The target is a VapC family toxin from a type II toxin-antitoxin system of Acidocella sp.: MVLLDTPSLLWWINRDNKLSPRALGAIEAERPGGEIIVSTLSAYQIARWVHEGRLELSMSPADWFARLQAAPEITLAPIDAPLALQAAPLPLAHAAARLLIAQARRLNCPLITQNPALAGAGLAKIIW

The starting binder is a nanobody (VHH): QVQLVESGGGLVQAGDSLRLSCAASGRDPNIAVAGWFRQALGKEREFVAVIVLRSGRLYYTDSVKGRFTISRDNAKNTVYLQMNSLKPEDTAVYYCARIAGIWSRDDRSPDKVNYWGQGTQVTVSS

Here is the predicted structure of the unmutated complex.
Amino acid sequence: MVLLDTPSLLWWINRDNKLSPRALGAIEAERPGGEIIVSTLSAYQIARWVHEGRLELSMSPADWFARLQAAPEITLAPIDAPLALQAAPLPLAHAAARLLIAQARRLNCPLITQNPALAGAGLAKIIW
Amino acid sequence: QVQLVESGGGLVQAGDSLRLSCAASGRDPNIAVAGWFRQALGKEREFVAVIVLRSGRLYYTDSVKGRFTISRDNAKNTVYLQMNSLKPEDTAVYYCARIAGIWSRDDRSPDKVNYWGQGTQVTVSS
């Protein structure tokens, strides 16, 4: 299984070439097993970016995520209180980064991210 | 599939106005953004203006703000570019565009465009 950060999810869905070939290969390898993992943090981030006018979709964020959740290759990973508690002490500047790393650790899977702060931190396995 | 046809280009003098039209035929329910790009001789195609179809938000490249206005007519499936106070540096082929799926205002690359028109020439003489 692989966990996607929100930019990687968006680039993958949109077939964007900003997604590296190695990241694309790792994601596509998990398609048959339905083990492309998307955090529910991504629902918050996408809805927030749409609200701010930074990101635009052809449909509401709710409808967009309902279609994503229905895809057989996608598994949603929720954020719960134990995960939030495990994320809080992580030595990363941003809450989203702490939660995502904690989620990759709980799942014992690689994180797909271009973020250099996460790649350099040594806190989880990173694929890019 | 969507086909785009531009009209309204021409030769004008500096300070003049032109209105470009882009009629769309066919259908793609995933289109999120409609707009205009331009390409001057010897340069890469560049972002000019877009309208976000769901929200009505407008975005312009800095060099045209206050002079150009993008608008739409949903009944005619047409997008317009009103170009006022035209300058010689506005001389280019203008392309109508549609972007499907996901668009970020921070990524205005022509590589994000899914449907192009054939272009209309705008020439502004001094």
């Amino acid at each position: 299984m692989v966990l996607l950060d929100t930019p990687s999810l968006l680039w993958w869905i949109n077939r964007d070439n900003k997604l590296s070939p190695r990241a694309l290969g790792a994601i596509e390898a998990e398609r048959p097993g339905g083990e492309i993992i998307v955090s529910t943090l991504s629902a918050y981030q996408i809805a927030r970016w749409v609200h701010e006018g930074r990101l635009e979709l052809s449909m509401s964020p709710a409808d967009w995520f309902a279609r994503l959740q229905a895809a057989p290759e996608i598994t949603l990973a929720p954020i719960d209180a134990p995960l939030a508690l495990q994320a809080a002490p992580l030595p990363l500047a941003h809450a989203a980064a702490r939660l995502l790393i904690a989620q990759a650790r709980r799942l014992n899977c690689p994180l797909i991210t271009q973020n250099p702060a996460l790649a350099g931190a040594g806190l989880a396995k990173i694929i890019w | 599939q969507v086909q785009l046809v531009e009209s309204g280009g021409g030769l004008v003098q500096a300070g003049d106005s032109l209105r470009l039209s882009c009629a769309a035929s066919g259908r793609d329910p995933n289109i999120a953004v409609a707009g205009w790009f331009r390409q001057a001789l010897g340069k890469e195609r560049e972002f000019v203006a877009v309208i976000v179809l769901r929200s009505g938000r407008l975005y312009y490249t800095d060099s045209v703000k206050g002079r150009f206005t993008i608008s739409r007519d949903n009944a005619k499936n047409t997008v317009y570019l009103q170009m006022n106070s035209l300058k010689p540096e506005d001389t280019a082929v203008y392309y109508c565009a549609r972007i499907a799926g996901i668009w970020s205002r921070d990524d205005r690359s022509p590589d994000k465009v899914n449907y192009w028109g054939q272009g209309t020439q705008v020439t502004v003489s001094s």

The site centers on target residues H51 to M59, with a second patch around target L10, N14, D16 and K18. Binder CDR3 pairs backbone to backbone with target R54 and E56, and CDR1 and CDR2 add contacts alongside. Numbering is sequential along each chain, not by an antibody scheme, and residues are the binder's unless marked as the target's. All structures and effects on binding are a prediction model's presumably reasonable guesses, not measurements.

Trial 1 makes R54E and D106P, and predicted affinity falls sharply. In the parent sequence, the best design so far, R54 lies against target M59, while D106 has no lasting partner. The variant cannot be placed reliably, and either the charge reversal or proline's constraint on CDR3 could be responsible.

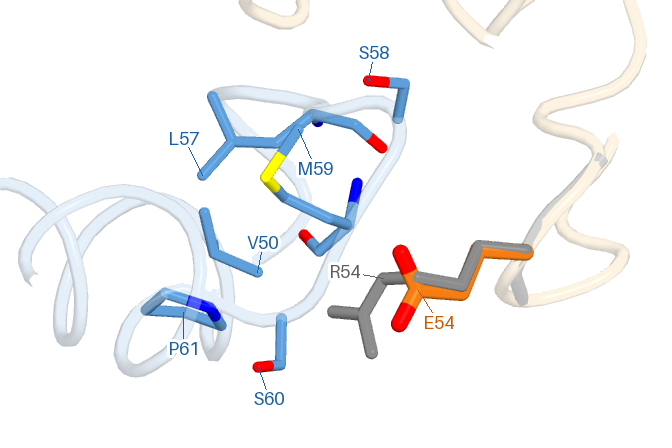
R54E laid onto the earlier pose, with the old side chain gray, the new one orange and target residues, including M59 and S60, blue. Each close-up shows one of several predicted models, with close polar atoms joined by dashes; only those that persist from model to model count as bonds in the text.

Trial 2, W103H with D107Y, comes out far behind in the prediction. W103 rests on target E56 and shares a backbone hydrogen bond with it, and D107 forms a salt bridge with target K18. Shrinking the ring and removing the charge may weaken both attachments, though the variant's position is too uncertain to tell.

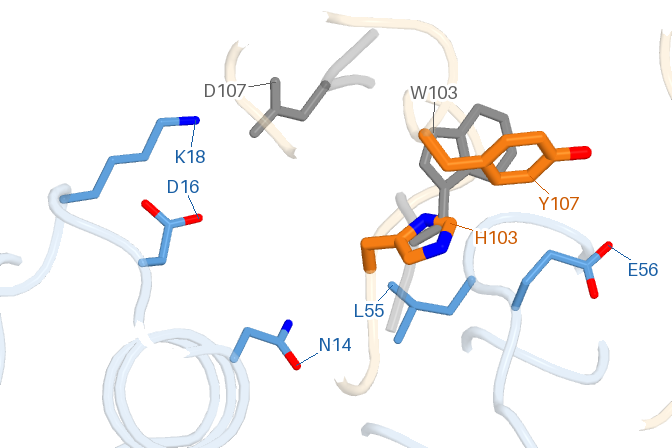
W103H and D107Y with target D16, K18 and E56.

Trial 3 combines R54K and D106I and is expected to give a much weaker binder. Lysine keeps the charge of the arginine beside target M59, yet no dependable binding mode emerges. Arginine's flat guanidinium group may matter, or the branched isoleucine may suit CDR3 poorly.

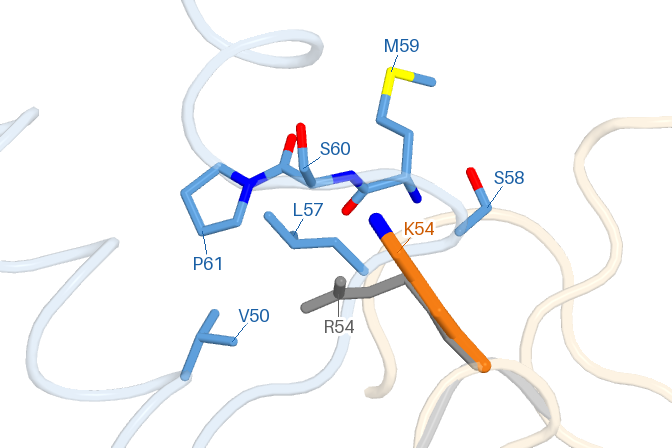
R54K laid onto the earlier pose, near target M59 and S60.

Trial 4, D106N alone, is predicted to be neutral. Neither side chain holds a steady contact with the target, so the negative charge here seems dispensable. The edit is not kept.

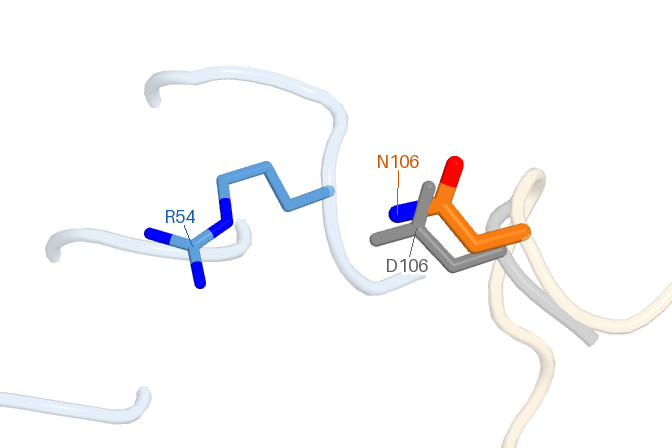
D106N beside target R54.

In trial 5, Y59W and D106G, predicted affinity is far lower. The Y59 hydroxyl hydrogen-bonds to the backbone of target G53 in the parent sequence, whereas the variant has no trustworthy placement. Tryptophan is bulkier and lacks that hydroxyl, and glycine may loosen CDR3; the two effects cannot be separated.

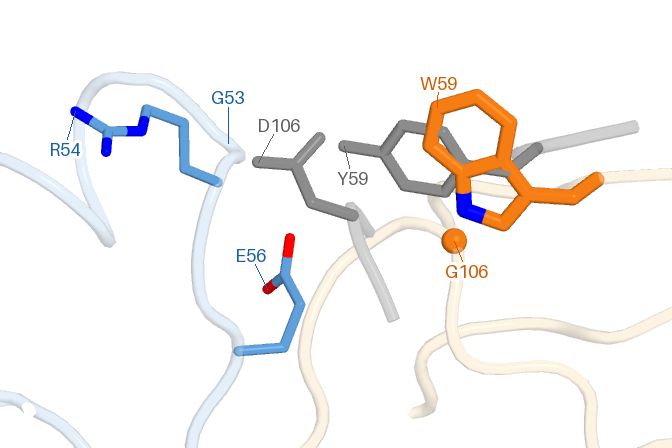
Y59W and D106G with target G53, R54 and E56.

Trial 6 pairs S55A with W103Y and is predicted to be deleterious. Position 55 only grazes target E56 before and after, and Y103 retains tryptophan's backbone bond and packing there. However, S104 loses its hydrogen bond to the backbone of target R54, perhaps because CDR3 sits differently.

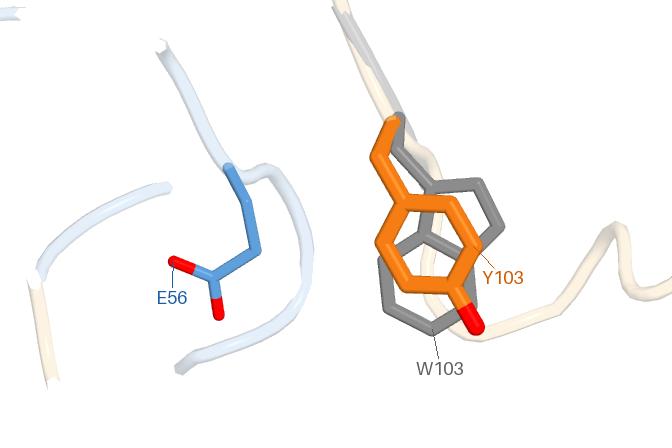
W103Y against target E56.

Trial 7 makes A100S, and predicted affinity is about unchanged. Both small side chains merely brush target N14, and the added hydroxyl finds no partner on the target. The starting design remains the parent sequence.

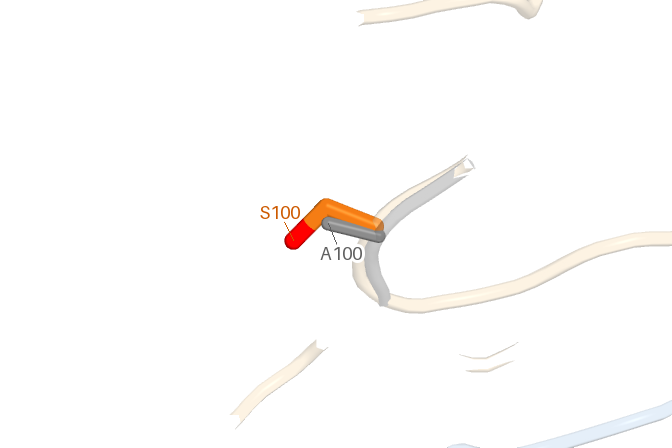
A100S, with no target residue near enough to draw.

Trial 8, S55T with A100L, comes out ahead in the prediction. The edited residues still only skim target E56 and N14, respectively. Elsewhere, Y59 now packs against target E56 and G101 gains a backbone-to-backbone hydrogen bond with target S58, although I102 loses its backbone bond to target N14 and R105 nears the like-charged target R54. The larger side chains may help indirectly by settling the loops. Both edits enter the parent sequence.

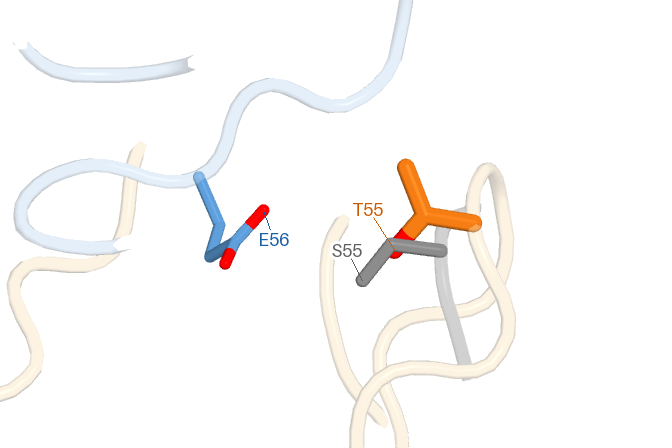
S55T next to target E56.

Trial 9 makes L100F and G101L, and the pair is predicted to be strongly deleterious. F100 gains packing and a backbone hydrogen bond at target N14, while L101 trades glycine's bond with target S58 for contact with target L10, N14 and L57. The binder shifts, bringing P29 onto target S58 and R67 but breaking the hydrogen bonds from N30 to target S58 and from R54 to target M59. The added bulk seems to displace a more favorable arrangement.

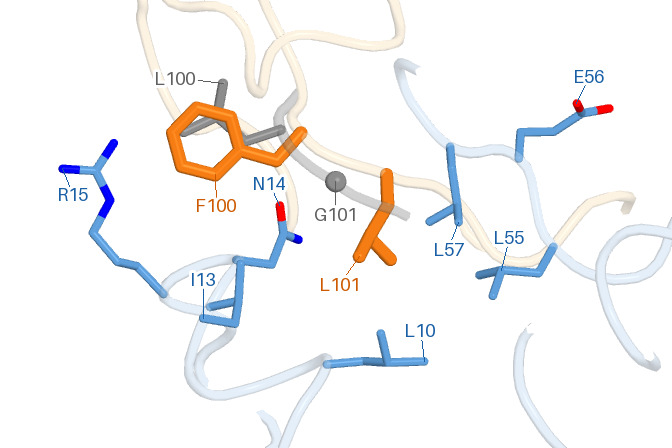
G101L and L100F near target L10, N14 and L57, with the old binder laid onto the new pose.

With Y59F and D106S in trial 10, predicted affinity falls. Y59 hydrogen-bonds to target E56 and the backbone of target G53, but F59 scarcely reaches either. Position 106 loses a marginal contact with target R54, and R105 loses its backbone bond to that residue. The missing hydroxyl is a plausible cause, though D106S may contribute.

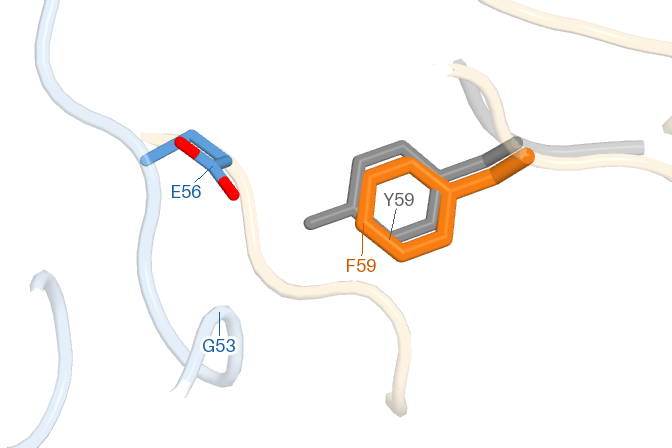
Y59F with target G53 and E56.

Trial 11, N30G with V52W, is expected to yield a far weaker binder. In the parent sequence, N30 hydrogen-bonds to target S58 and V52 sits against target E56. Glycine removes the bonding side chain and tryptophan may crowd the interface, but the modelled complex is too uncertain to confirm either.

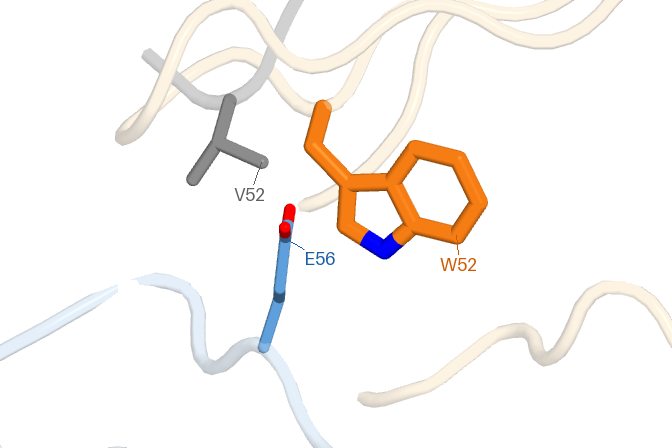
V52W beside target E56.

Trial 12 introduces N30D and A32K and lands far behind in the prediction. Both original residues contact target S58, one by a hydrogen bond and the other by packing. The variant finds no convincing fit, possibly because this spot accommodates charges or a long side chain poorly.

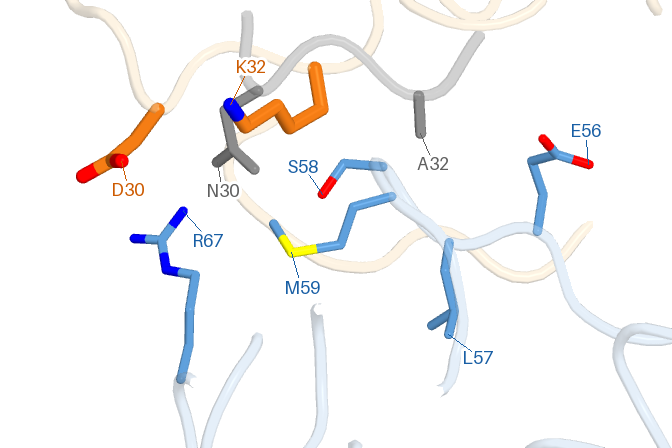
A32K and N30D near target L57, S58 and R67.

For trial 13, K112R, predicted affinity holds roughly level. Arginine preserves the salt bridge with target D16 and adds packing on target N14, while S104 loses its bond to the backbone of target R54. Gain and loss may cancel, and K112 stays.

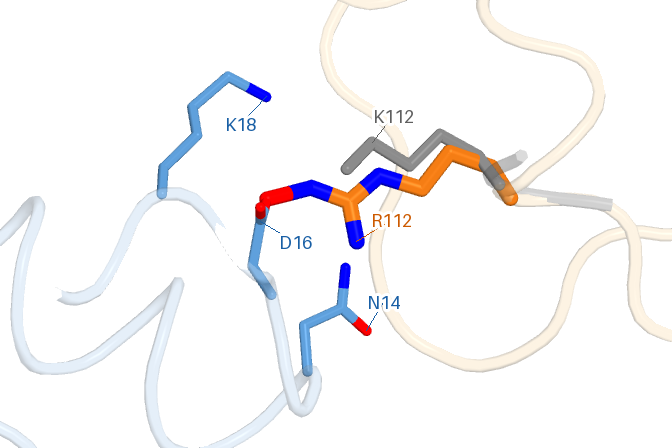
K112R with target N14, D16 and K18.

Trial 14 makes S104F, and predicted affinity rises. Serine's hydrogen bond to the backbone of target R54 gives way to a ring lying against target L10, W11 and L55. Neighboring I102 leaves target L55, reaches target I13 and recovers its backbone bond to target N14. Covering this hydrophobic patch appears to be worth more than the polar contact. F104 joins the parent sequence.

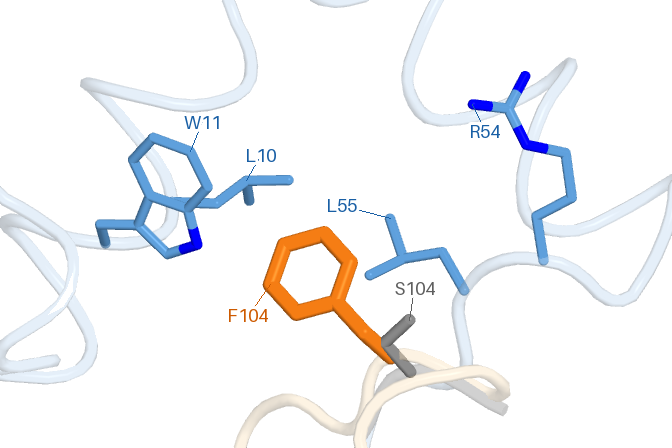
S104F among target L10, W11, R54 and L55.

Trial 15, R54S, is expected to make a weaker binder. Arginine hydrogen-bonds to the backbone of target M59 and stretches along target M59 and S60. Serine bonds to the backbone of target L57 instead and supplies none of that packing, which suggests that arginine's reach and shape are useful here.

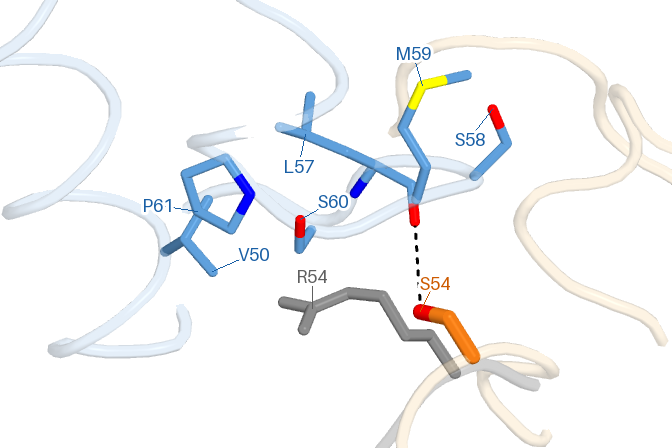
R54S near target L57, M59 and S60.

Trial 16, I31F, comes out behind in the prediction. Either residue makes only glancing contact with target S58, so the local contacts do not explain the result. The effect may be indirect: R57 loses a hydrogen bond to the backbone of target V50 and I102 loses its bond to target N14, although K112 gains one to target N17.

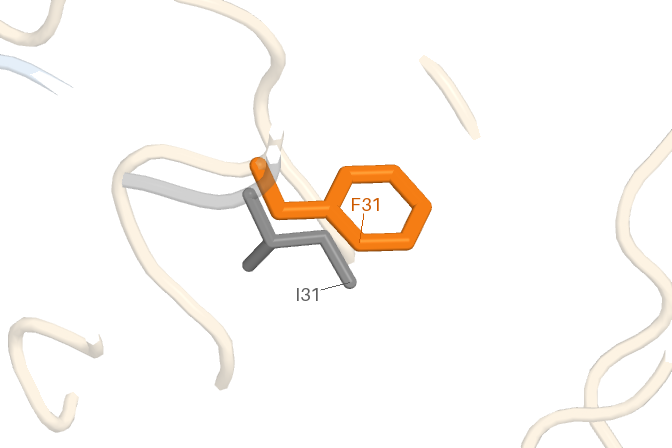
I31F, with no target residue within drawing range.

Trial 17 combines V52A and I102F and is predicted to be beneficial. A52 still touches target E56, which gains packing from V33 and a hydrogen bond from T55. F102 keeps target L10 and N14, exchanges target I13, L57 and W64 for target W11 and L55, and gives up the backbone bond to target N14. F104 moves from target W11 to target W49. The two rings may cover the hydrophobic patch better, and alanine may let its neighbors close around target E56, but neither edit is tested alone. Both are kept.

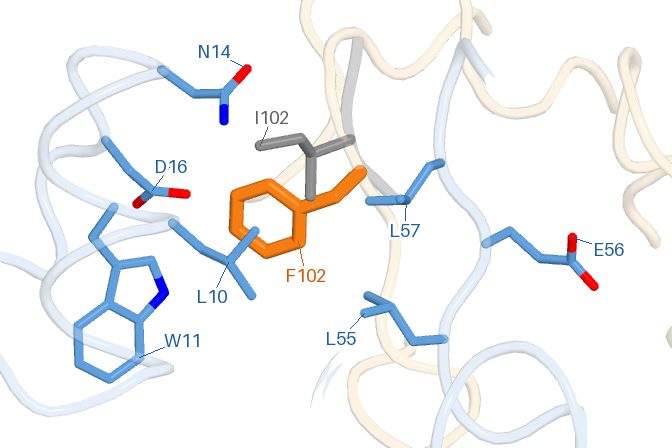
I102F with target L10, W11, N14 and L55.

The best design overall carries V52A, S55T, A100L, I102F and S104F, and its predicted affinity is far higher than the starting design's, with a confidently modelled interface: QVQLVESGGGLVQAGDSLRLSCAASGRDPNIAVAGWFRQALGKEREFVAVIALRTGRLYYTDSVKGRFTISRDNAKNTVYLQMNSLKPEDTAVYYCARILGFWFRDDRSPDKVNYWGQGTQVTVSS

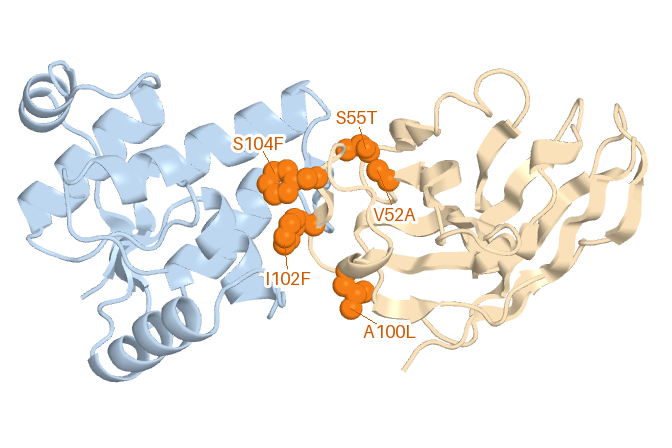
The whole final complex, with the target pale blue, the binder pale orange and side chains that differ from the start as orange spheres.

Against this target, the predictions favor a CDR3 whose backbone pairs with target S58, E56 and R54 through G101, W103 and R105. They also favor aromatic side chains over the hydrophobic patch of target L10, W11, W49 and L55. Phenylalanine at 104 has support from a single edit, and phenylalanine at 102 only together with A52.

Around target E56, the preferred arrangement is a small residue at 52, hydroxyls from T55 and Y59, and a salt bridge from R57. Arginine at 54 covers target M59 and S60, while N30 and a compact A32 meet target S58. D107 and K112 supply opposite charges for target K18 and D16.

The predictions disfavor serine at 54 and phenylalanine at 31. With less certainty, since these edits come in pairs, they also argue against bulk at 32, 52 or 101, replacing N30 or D107, losing the Y59 hydroxyl and shrinking W103.